# Swapping side chains on a minibinder for a ketopantoate reductase family protein

Our target is a ketopantoate reductase family protein from Bacteroidaceae.

Here is the target sequence: MKILIYGAGVVGCTYGWQLSKAGCDVTVLVRNGQKEFVQKNGIHIICSDFREKVRKDTDIIFKPTVIDELSSNNDFEYIIVSTNKLQLSTILPSLSKSAGKANVVFFQNNWDVFTEIDKYLKPEQYFLLSPLWSEVEKKIKAYIVPFQV

And here is our starting minibinder: DDDDDLDFEFEVEFDEDSDMDEEEKEEFKDDMRENHPLLQYLGKLSRGNPGFIVYKKKKMFFLKFR

This is the structural model for those sequences.
Amino acid sequence: MKILIYGAGVVGCTYGWQLSKAGCDVTVLVRNGQKEFVQKNGIHIICSDFREKVRKDTDIIFKPTVIDELSSNNDFEYIIVSTNKLQLSTILPSLSKSAGKANVVFFQNNWDVFTEIDKYLKPEQYFLLSPLWSEVEKKIKAYIVPFQV
Amino acid sequence: DDDDDLDFEFEVEFDEDSDMDEEEKEEFKDDMRENHPLLQYLGKLSRGNPGFIVYKKKKMFFLKFR
């Protein structure tokens, strides 16, 4: 299954890493100018997992396929977007033009965003997902080490 | 005998106020199972999470994992 992670955010890259471990073909879209750095160094993920009685810590380098440009003729099955509400309106115009036939998956806690997404994407082309319980958000702390310039 | 033996299945559960009849609900569930294999992987990623509230095709539903 070919998956694009839209941006190198903490939530998106954590999902991308887990999907890669499950056998998916994961690509990460980064900002223009970051491609060479991320290709060379990978994405450093530090994750503390409190979901079980025993704390579990992970410190890894995730090395997915990296792109800095998305073409509308792409072959991704899914595009995962985990930007915050404020950034979503900024990316939607470009995303709608470049998504192609991919299903777009938005991870959001603010349900009112579907009215904005509907301006750009057809209902059949996207999911809006929210975890049922906020305790999951409090029990998993993930952190990407900032890139040095 | 493993924790991975078929625990990746998901259930689609609709609100009691849904405007769909039982045939429409079954068609929607079949569409999700047949056309959206990503939903199975969300169970793996969400260990300890009971599921998601989902908006798709102007419908809200609960995605639950077993």
């Amino acid at each position: 299954m070919k998956i694009l992670i839209y941006g190198a955010g903490v939530v998106g890259c954590t999902y991308g890493w887990q999907l890669s471990k499950a056998g998916c073909d994961v690509t990460v879209l980064v900002r223009n100018g970051q491609k060479e750095f991320v290709q060379k160094n990978g994405i450093h993920i530090i994750c503390s997992d409190f979901r079980e009685k025993v704390r579990k810590d992970t410190d890894i380098i995730f090395k997915p396929t990296v792109i800095d440009e998305l073409s509308s003729n792409n072959d991704f099955e899914y595009i995962i977007v985990s930007t915050n509400k404020l950034q979503l309106s900024t990316i939607l115009p470009s995303l709608s033009k470049s998504a192609g036939k991919a299903n777009v998956v938005f991870f959001q806690n603010n349900w009112d965003v579907f009215t904005e997404i509907d301006k750009y994407l057809k209902p059949e082309q996207y999911f809006l997902l929210s975890p049922l319980w906020s305790e999951v958000e409090k029990k998993i702390k993930a952190y990407i080490v900032p890139f040095q310039v | 005998d493993d924790d991975d033996d078929l625990d990746f299945e998901f259930e689609v559960e609709f609100d009691e106020d849904s405007d769909m009849d039982e045939e429409e609900k079954e068609e929607f569930k079949d569409d999700m199972r047949e056309n959206h294999p990503l939903l199975q992987y969300l169970g793996k990623l969400s260990r300890g999470n009971p599921g998601f509230i989902v908006y798709k095709k102007k419908k809200m539903f609960f995605l639950k994992f077993r």

Every structure and every change in binding we discuss comes from a computational model, not from measurement.

## L45I

Binding by our first mutant, L45I, is predicted to far surpass that of the starting design. In the binder's second helix, leucine and isoleucine both rest against the target's Y15, Q18 and L19, so the contacts alone don't explain the gain. Perhaps branching nearer the backbone fits this helical surface better. This mutant becomes the parent sequence, the design we build on.

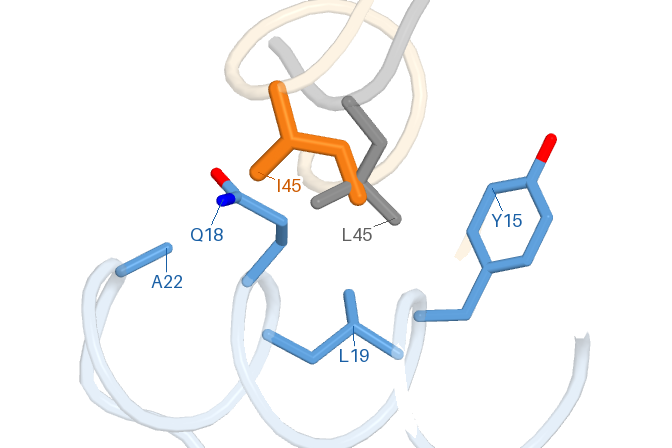
L45I beside target Y15, Q18, L19 and A22, with the old side chain gray, the new one orange and target residues blue. Only one of the repeated predictions is pictured each time, with dashes for its possible hydrogen bonds; the text follows the consensus of the predictions, so the two can differ.

## P50T

With P50T in place, the binder is expected to bind less well. This loop proline leans on the target's L132, while threonine finds no lasting partner, and binder M32 loses target F127. Proline's rigid ring may help position the loop, and we keep it.

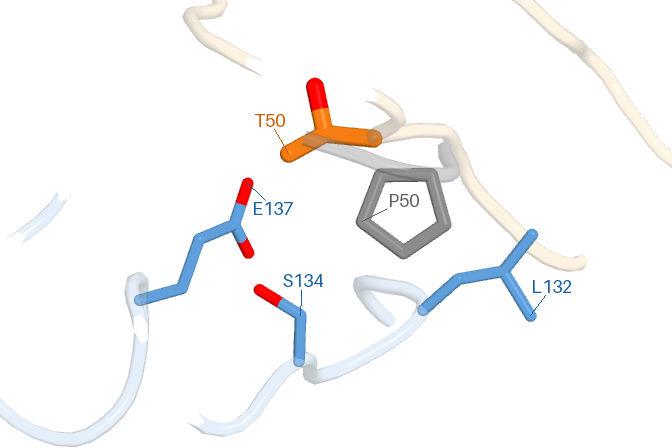
P50T near target L132, S134 and E137.

## L39F

As a result of L39F, predicted affinity decreases. In the second helix, leucine touches the target's F127, and phenylalanine reaches L129 as well. Elsewhere, though, binder P37 leaves target Y78, and binder K56 loses its hydrogen bond to target N103. The extra bulk may unsettle the wider interface.

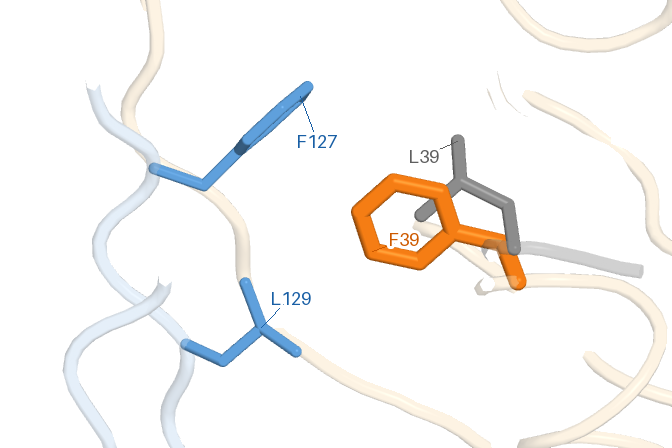
L39F with target F127 and L129.

## P37S

P37S is a loss for modelled binding. Proline, at the start of the second helix, meets the target's M1 and Y78; serine keeps only M1. Binder N35 takes over from H36 against target Y78 and F127, which suggests that the proline organizes this corner.

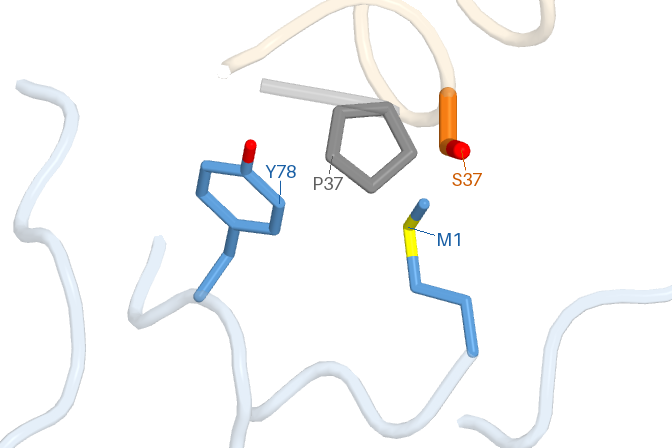
P37S beside target M1 and Y78.

## L42F+R47N+V54Q

Computed binding by the L42F+R47N+V54Q mutant trails far behind the parent sequence. In the second helix, F42 reaches beyond target Y15 to V105, F107, L129 and L132. The binder's loop residue N47 hydrogen-bonds to the backbone of target R51, a residue the arginine only grazed. In the second strand, Q54 trades valine's contact with target L129 for F114 and a backbone bond to L128.

A polar residue here may shift the strand pairing, though we can't blame any single swap. Notice that added contacts need not mean a better design.

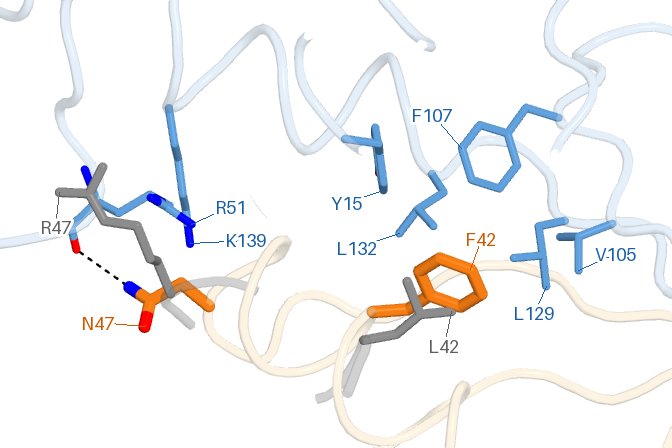
L42F and R47N among target Y15, R51, V105, F107, L129 and L132.

## R47G

With R47G in place, the binder is predicted to bind better. The loop's arginine only brushes the target's R51, whereas glycine hydrogen-bonds to it through the backbone. Removing a positive charge near another probably helps, as may glycine's flexibility. R47G joins L45I in the parent sequence.

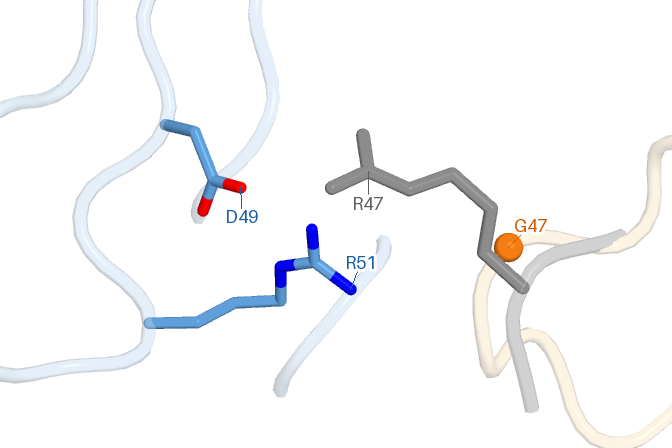
R47G near the target's D49 and R51.

## K56H

K56H lowers the computed affinity. In the second strand, lysine hydrogen-bonds to target N103 and to the backbones of E124 and Y126. Histidine lies against target E124 and F127 but keeps only the Y126 bond, perhaps for lack of reach. Binder L38 also loses target V105, and we set this mutant aside.

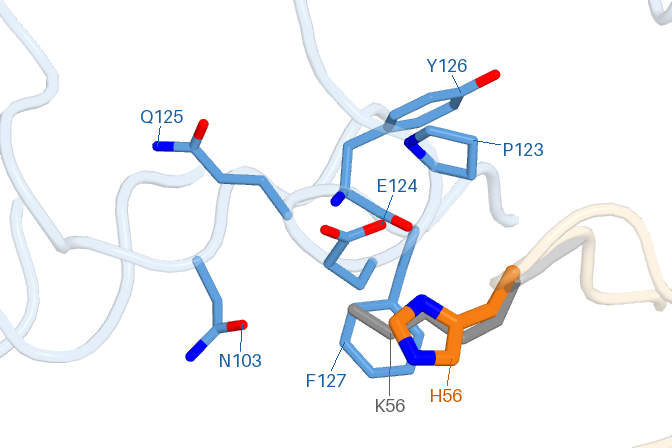
K56H with target N103, E124, Y126 and F127.

## L38F+L39F+K44L

L38F+L39F+K44L, all in the second helix, is a large predicted loss. F38 gives up target L19 and picks up I3 and I80, while F39 adds target L129. L44 just skims target A22, where lysine had no stable partner. The neighbouring rings may crowd the helix, but this mutant can't separate their effects.

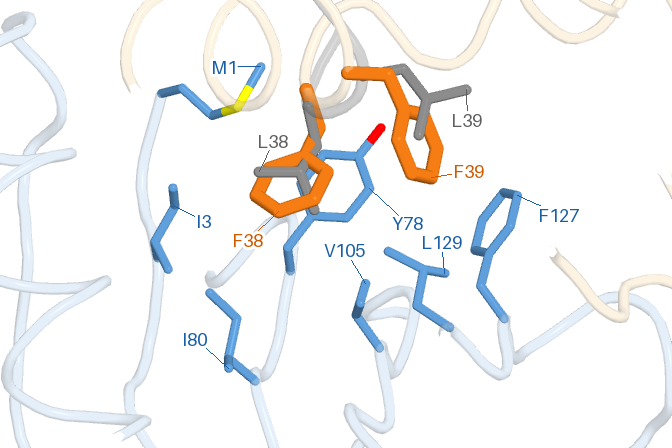
L38F and L39F among target M1, I3, Y78, I80, V105, F127 and L129.

## P37L+L38F+I53E

Modelled binding by P37L+L38F+I53E falls short of the parent sequence. In the binder's helix, L37 loses target Y78, and F38 again leaves target L19, reaching I3, I80 and F127. In its strand, E53 keeps target W111 and the backbone bond to S130 but lets go of L132. Each swap sacrifices a hydrophobic contact, and any could contribute.

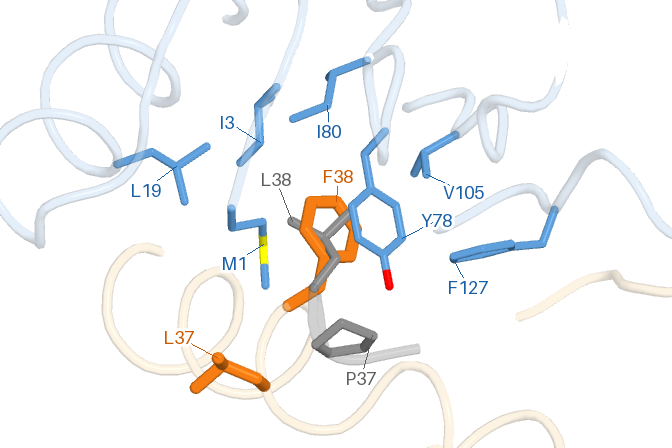
P37L and L38F near target M1, I3, L19, Y78, I80 and F127.

## V54F

With V54F in place, we expect far weaker binding. Valine sits against the target's L129 in the middle of the binder's second strand. The model can't place the mutant reliably, so we have no new contacts to read. The ring may simply be too large for this spot.

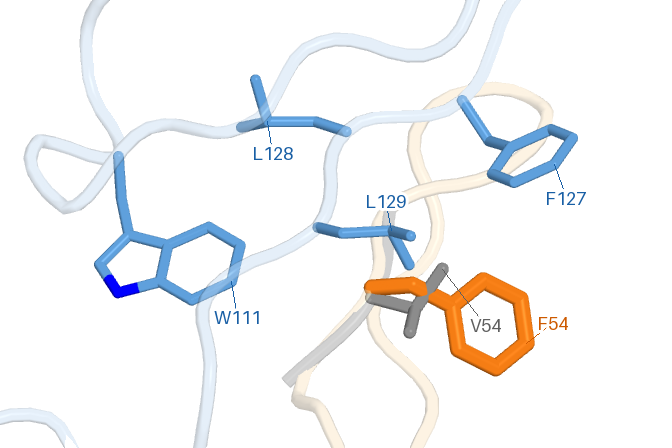
V54F with target W111, F127, L128 and L129.

## N49D+I53E+K56H

As a result of N49D+I53E+K56H, predicted affinity increases. The loop's asparagine hardly reaches target Y15 and V136, while aspartate settles against R51 and W133, plausibly drawn by the arginine's positive charge. Target R51 now bonds to the backbones of binder I45 and S46 instead of G47. As before, E53 loses target L132 and H56 loses target N103.

Remember that K56H alone is a predicted loss. That makes N49D a tempting explanation, but we haven't isolated it. All three swaps enter the parent sequence.

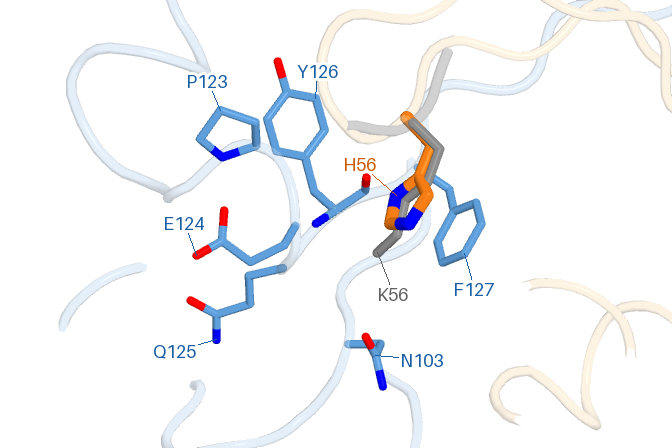
The K56H swap beside target N103, E124, Y126 and F127.

## L38F

On its own, L38F is a large loss for computed binding. The ring keeps target M1 and Y78 but exchanges L19 for I3, and binder P37 comes away from both M1 and Y78. Leucine's shape seems to seat this end of the helix better.

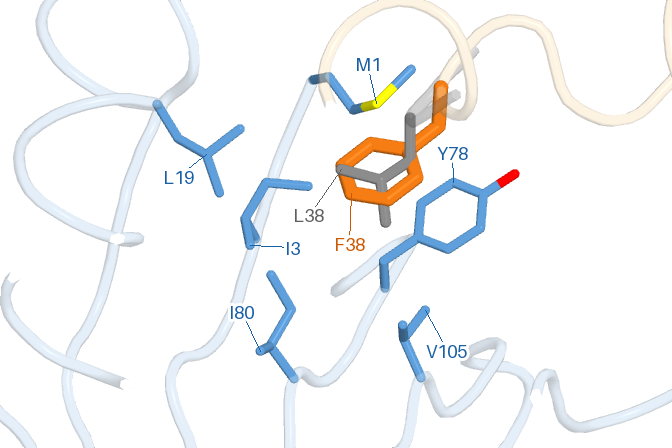
L38F among target M1, I3, L19 and Y78.

## M60F

Predicted binding by the M60F mutant resembles that of the parent sequence. From the binder's third strand, methionine touches the target's W111, and phenylalanine adds F114. This aromatic patch apparently accepts either hydrophobic side chain, and methionine stays.

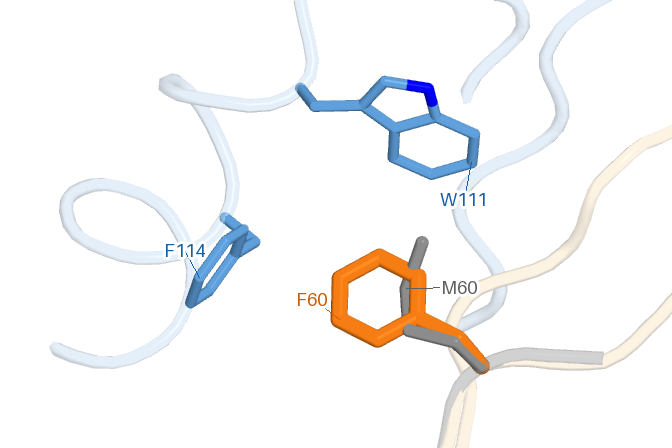
M60F beside target W111 and F114.

## L42I

With L42I in place, the binder is modelled as binding worse. Isoleucine keeps leucine's contact with target Y15 and adds F107 and L129. Along the same helix, however, P37 loses target Y78, Y41 loses target C24, and S46 loses its bond to target R51. Reaching those new partners may shift the helix.

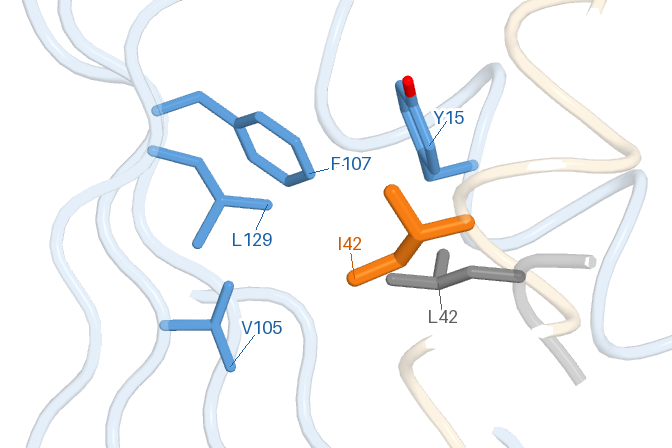
L42I with target Y15, V105, F107 and L129.

## Y41Q

Y41Q brings the expected affinity down. From the second helix, tyrosine covers the target's M1, A22 and C24, while glutamine misses A22. A broad ring probably suits this largely nonpolar patch better than a flexible amide does.

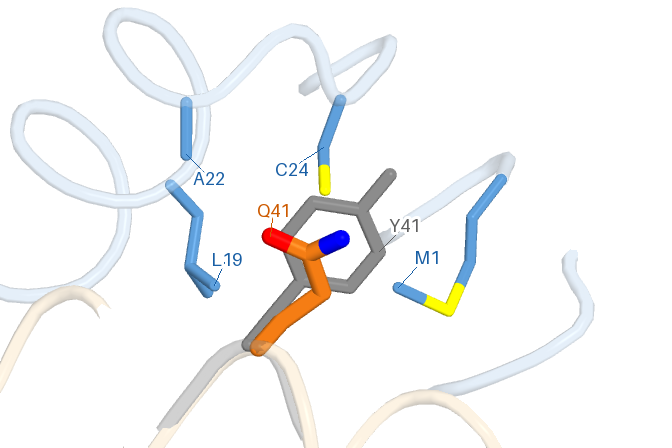
Y41Q near target M1, L19, A22 and C24.

## F52L

F52L is a heavy loss for predicted binding. In the second strand, phenylalanine nestles among the target's F107, L129, S130, P131 and W133. Leucine retains only P131, and binder D49 and P50 both lose target W133. Being hydrophobic seems insufficient here without the ring's size and flat face.

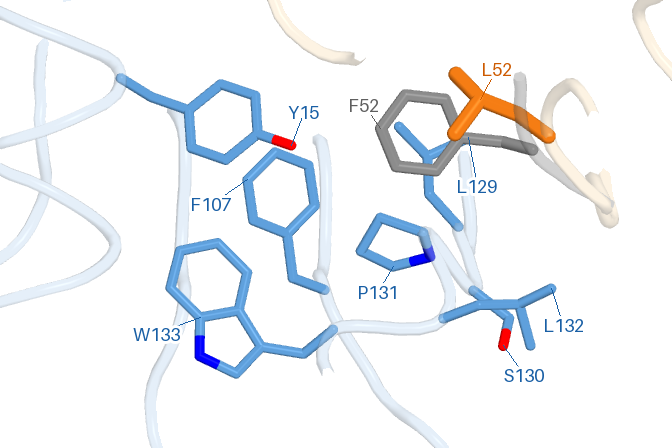
F52L among target F107, L129, S130, P131 and W133.

## L38I

Computed binding by the L38I mutant lags far behind the parent sequence. Isoleucine holds target M1 and Y78 but, like phenylalanine, loses L19, and binder P37 again comes away. So the same exchange that helps at position 45 hurts here, presumably because each site prefers its own branching.

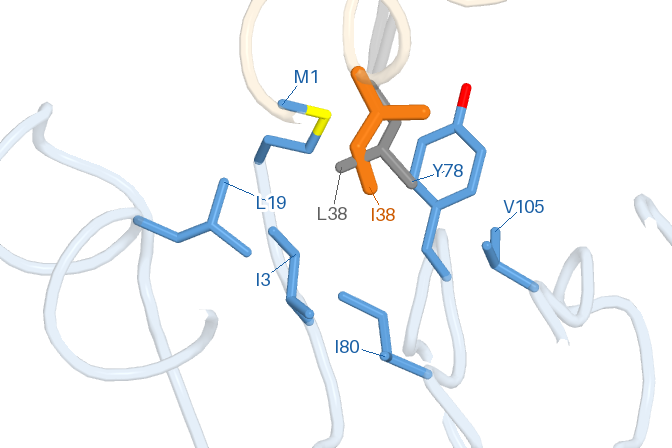
L38I beside target M1, I3, L19 and Y78.

## D30K+P37L+L39F

With D30K+P37L+L39F in place, the binder is predicted to bind less well. Position 30, in the first helix, has no persistent target contact with either charge. L37 only grazes the proline's partners, target M1 and Y78. F39 reaches target F127 and L129, where this parent's leucine has no regular contact. The result echoes earlier losses at 37 and 39, though we can't divide the blame.

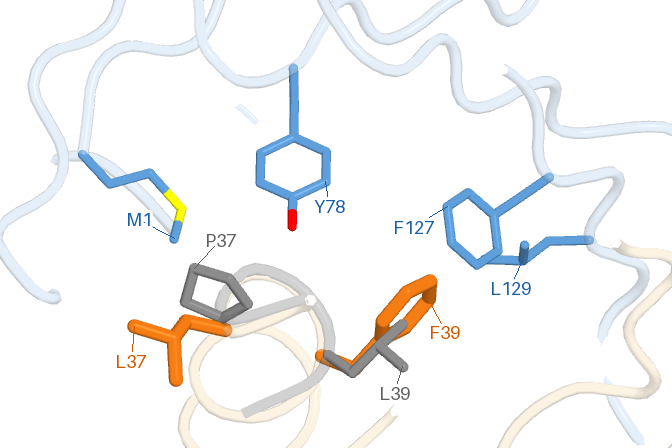
P37L and L39F with target M1, Y78, F127 and L129.

## L45I+R47G+N49D+I53E+K56H

These are the swaps we carry to the end. They give our best design, which has a confidently modelled interface and is predicted to bind far better than the start.

Here is its sequence: DDDDDLDFEFEVEFDEDSDMDEEEKEEFKDDMRENHPLLQYLGKISGGDPGFEVYHKKKMFFLKFR

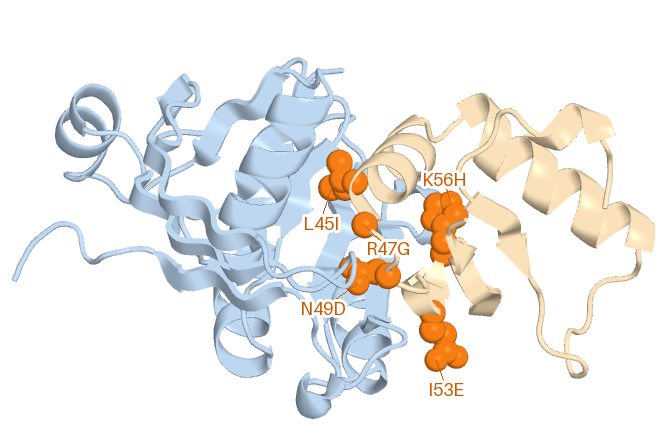
The final complex, with the target pale blue, the binder pale orange and side chains that differ from the start as orange spheres.

So what does this target want? The predictions favor a binder strand, G51 to H56, whose backbone pairs with the target between Y126 and L132. That strand does best with an aromatic ring at 52 and a compact valine at 54. Its Y55, which we never vary, lies against target W111, F114 and Y126.

They also favor a binder helix with closely fitted hydrophobic side chains: proline at 37, leucine at 38, 39 and 42, tyrosine at 41 and isoleucine at 45. Near the target's R51, they favor a loop without positive charge, with glycine at 47 and possibly aspartate at 49, which we see only alongside E53 and H56.

They argue against replacing the binder's prolines at 37 and 50, reshaping L38, shrinking F52, or putting a bulky or probably a polar residue at 54. Above all, they favor fit over bulk, since none of the mutants that add a phenylalanine improves predicted binding.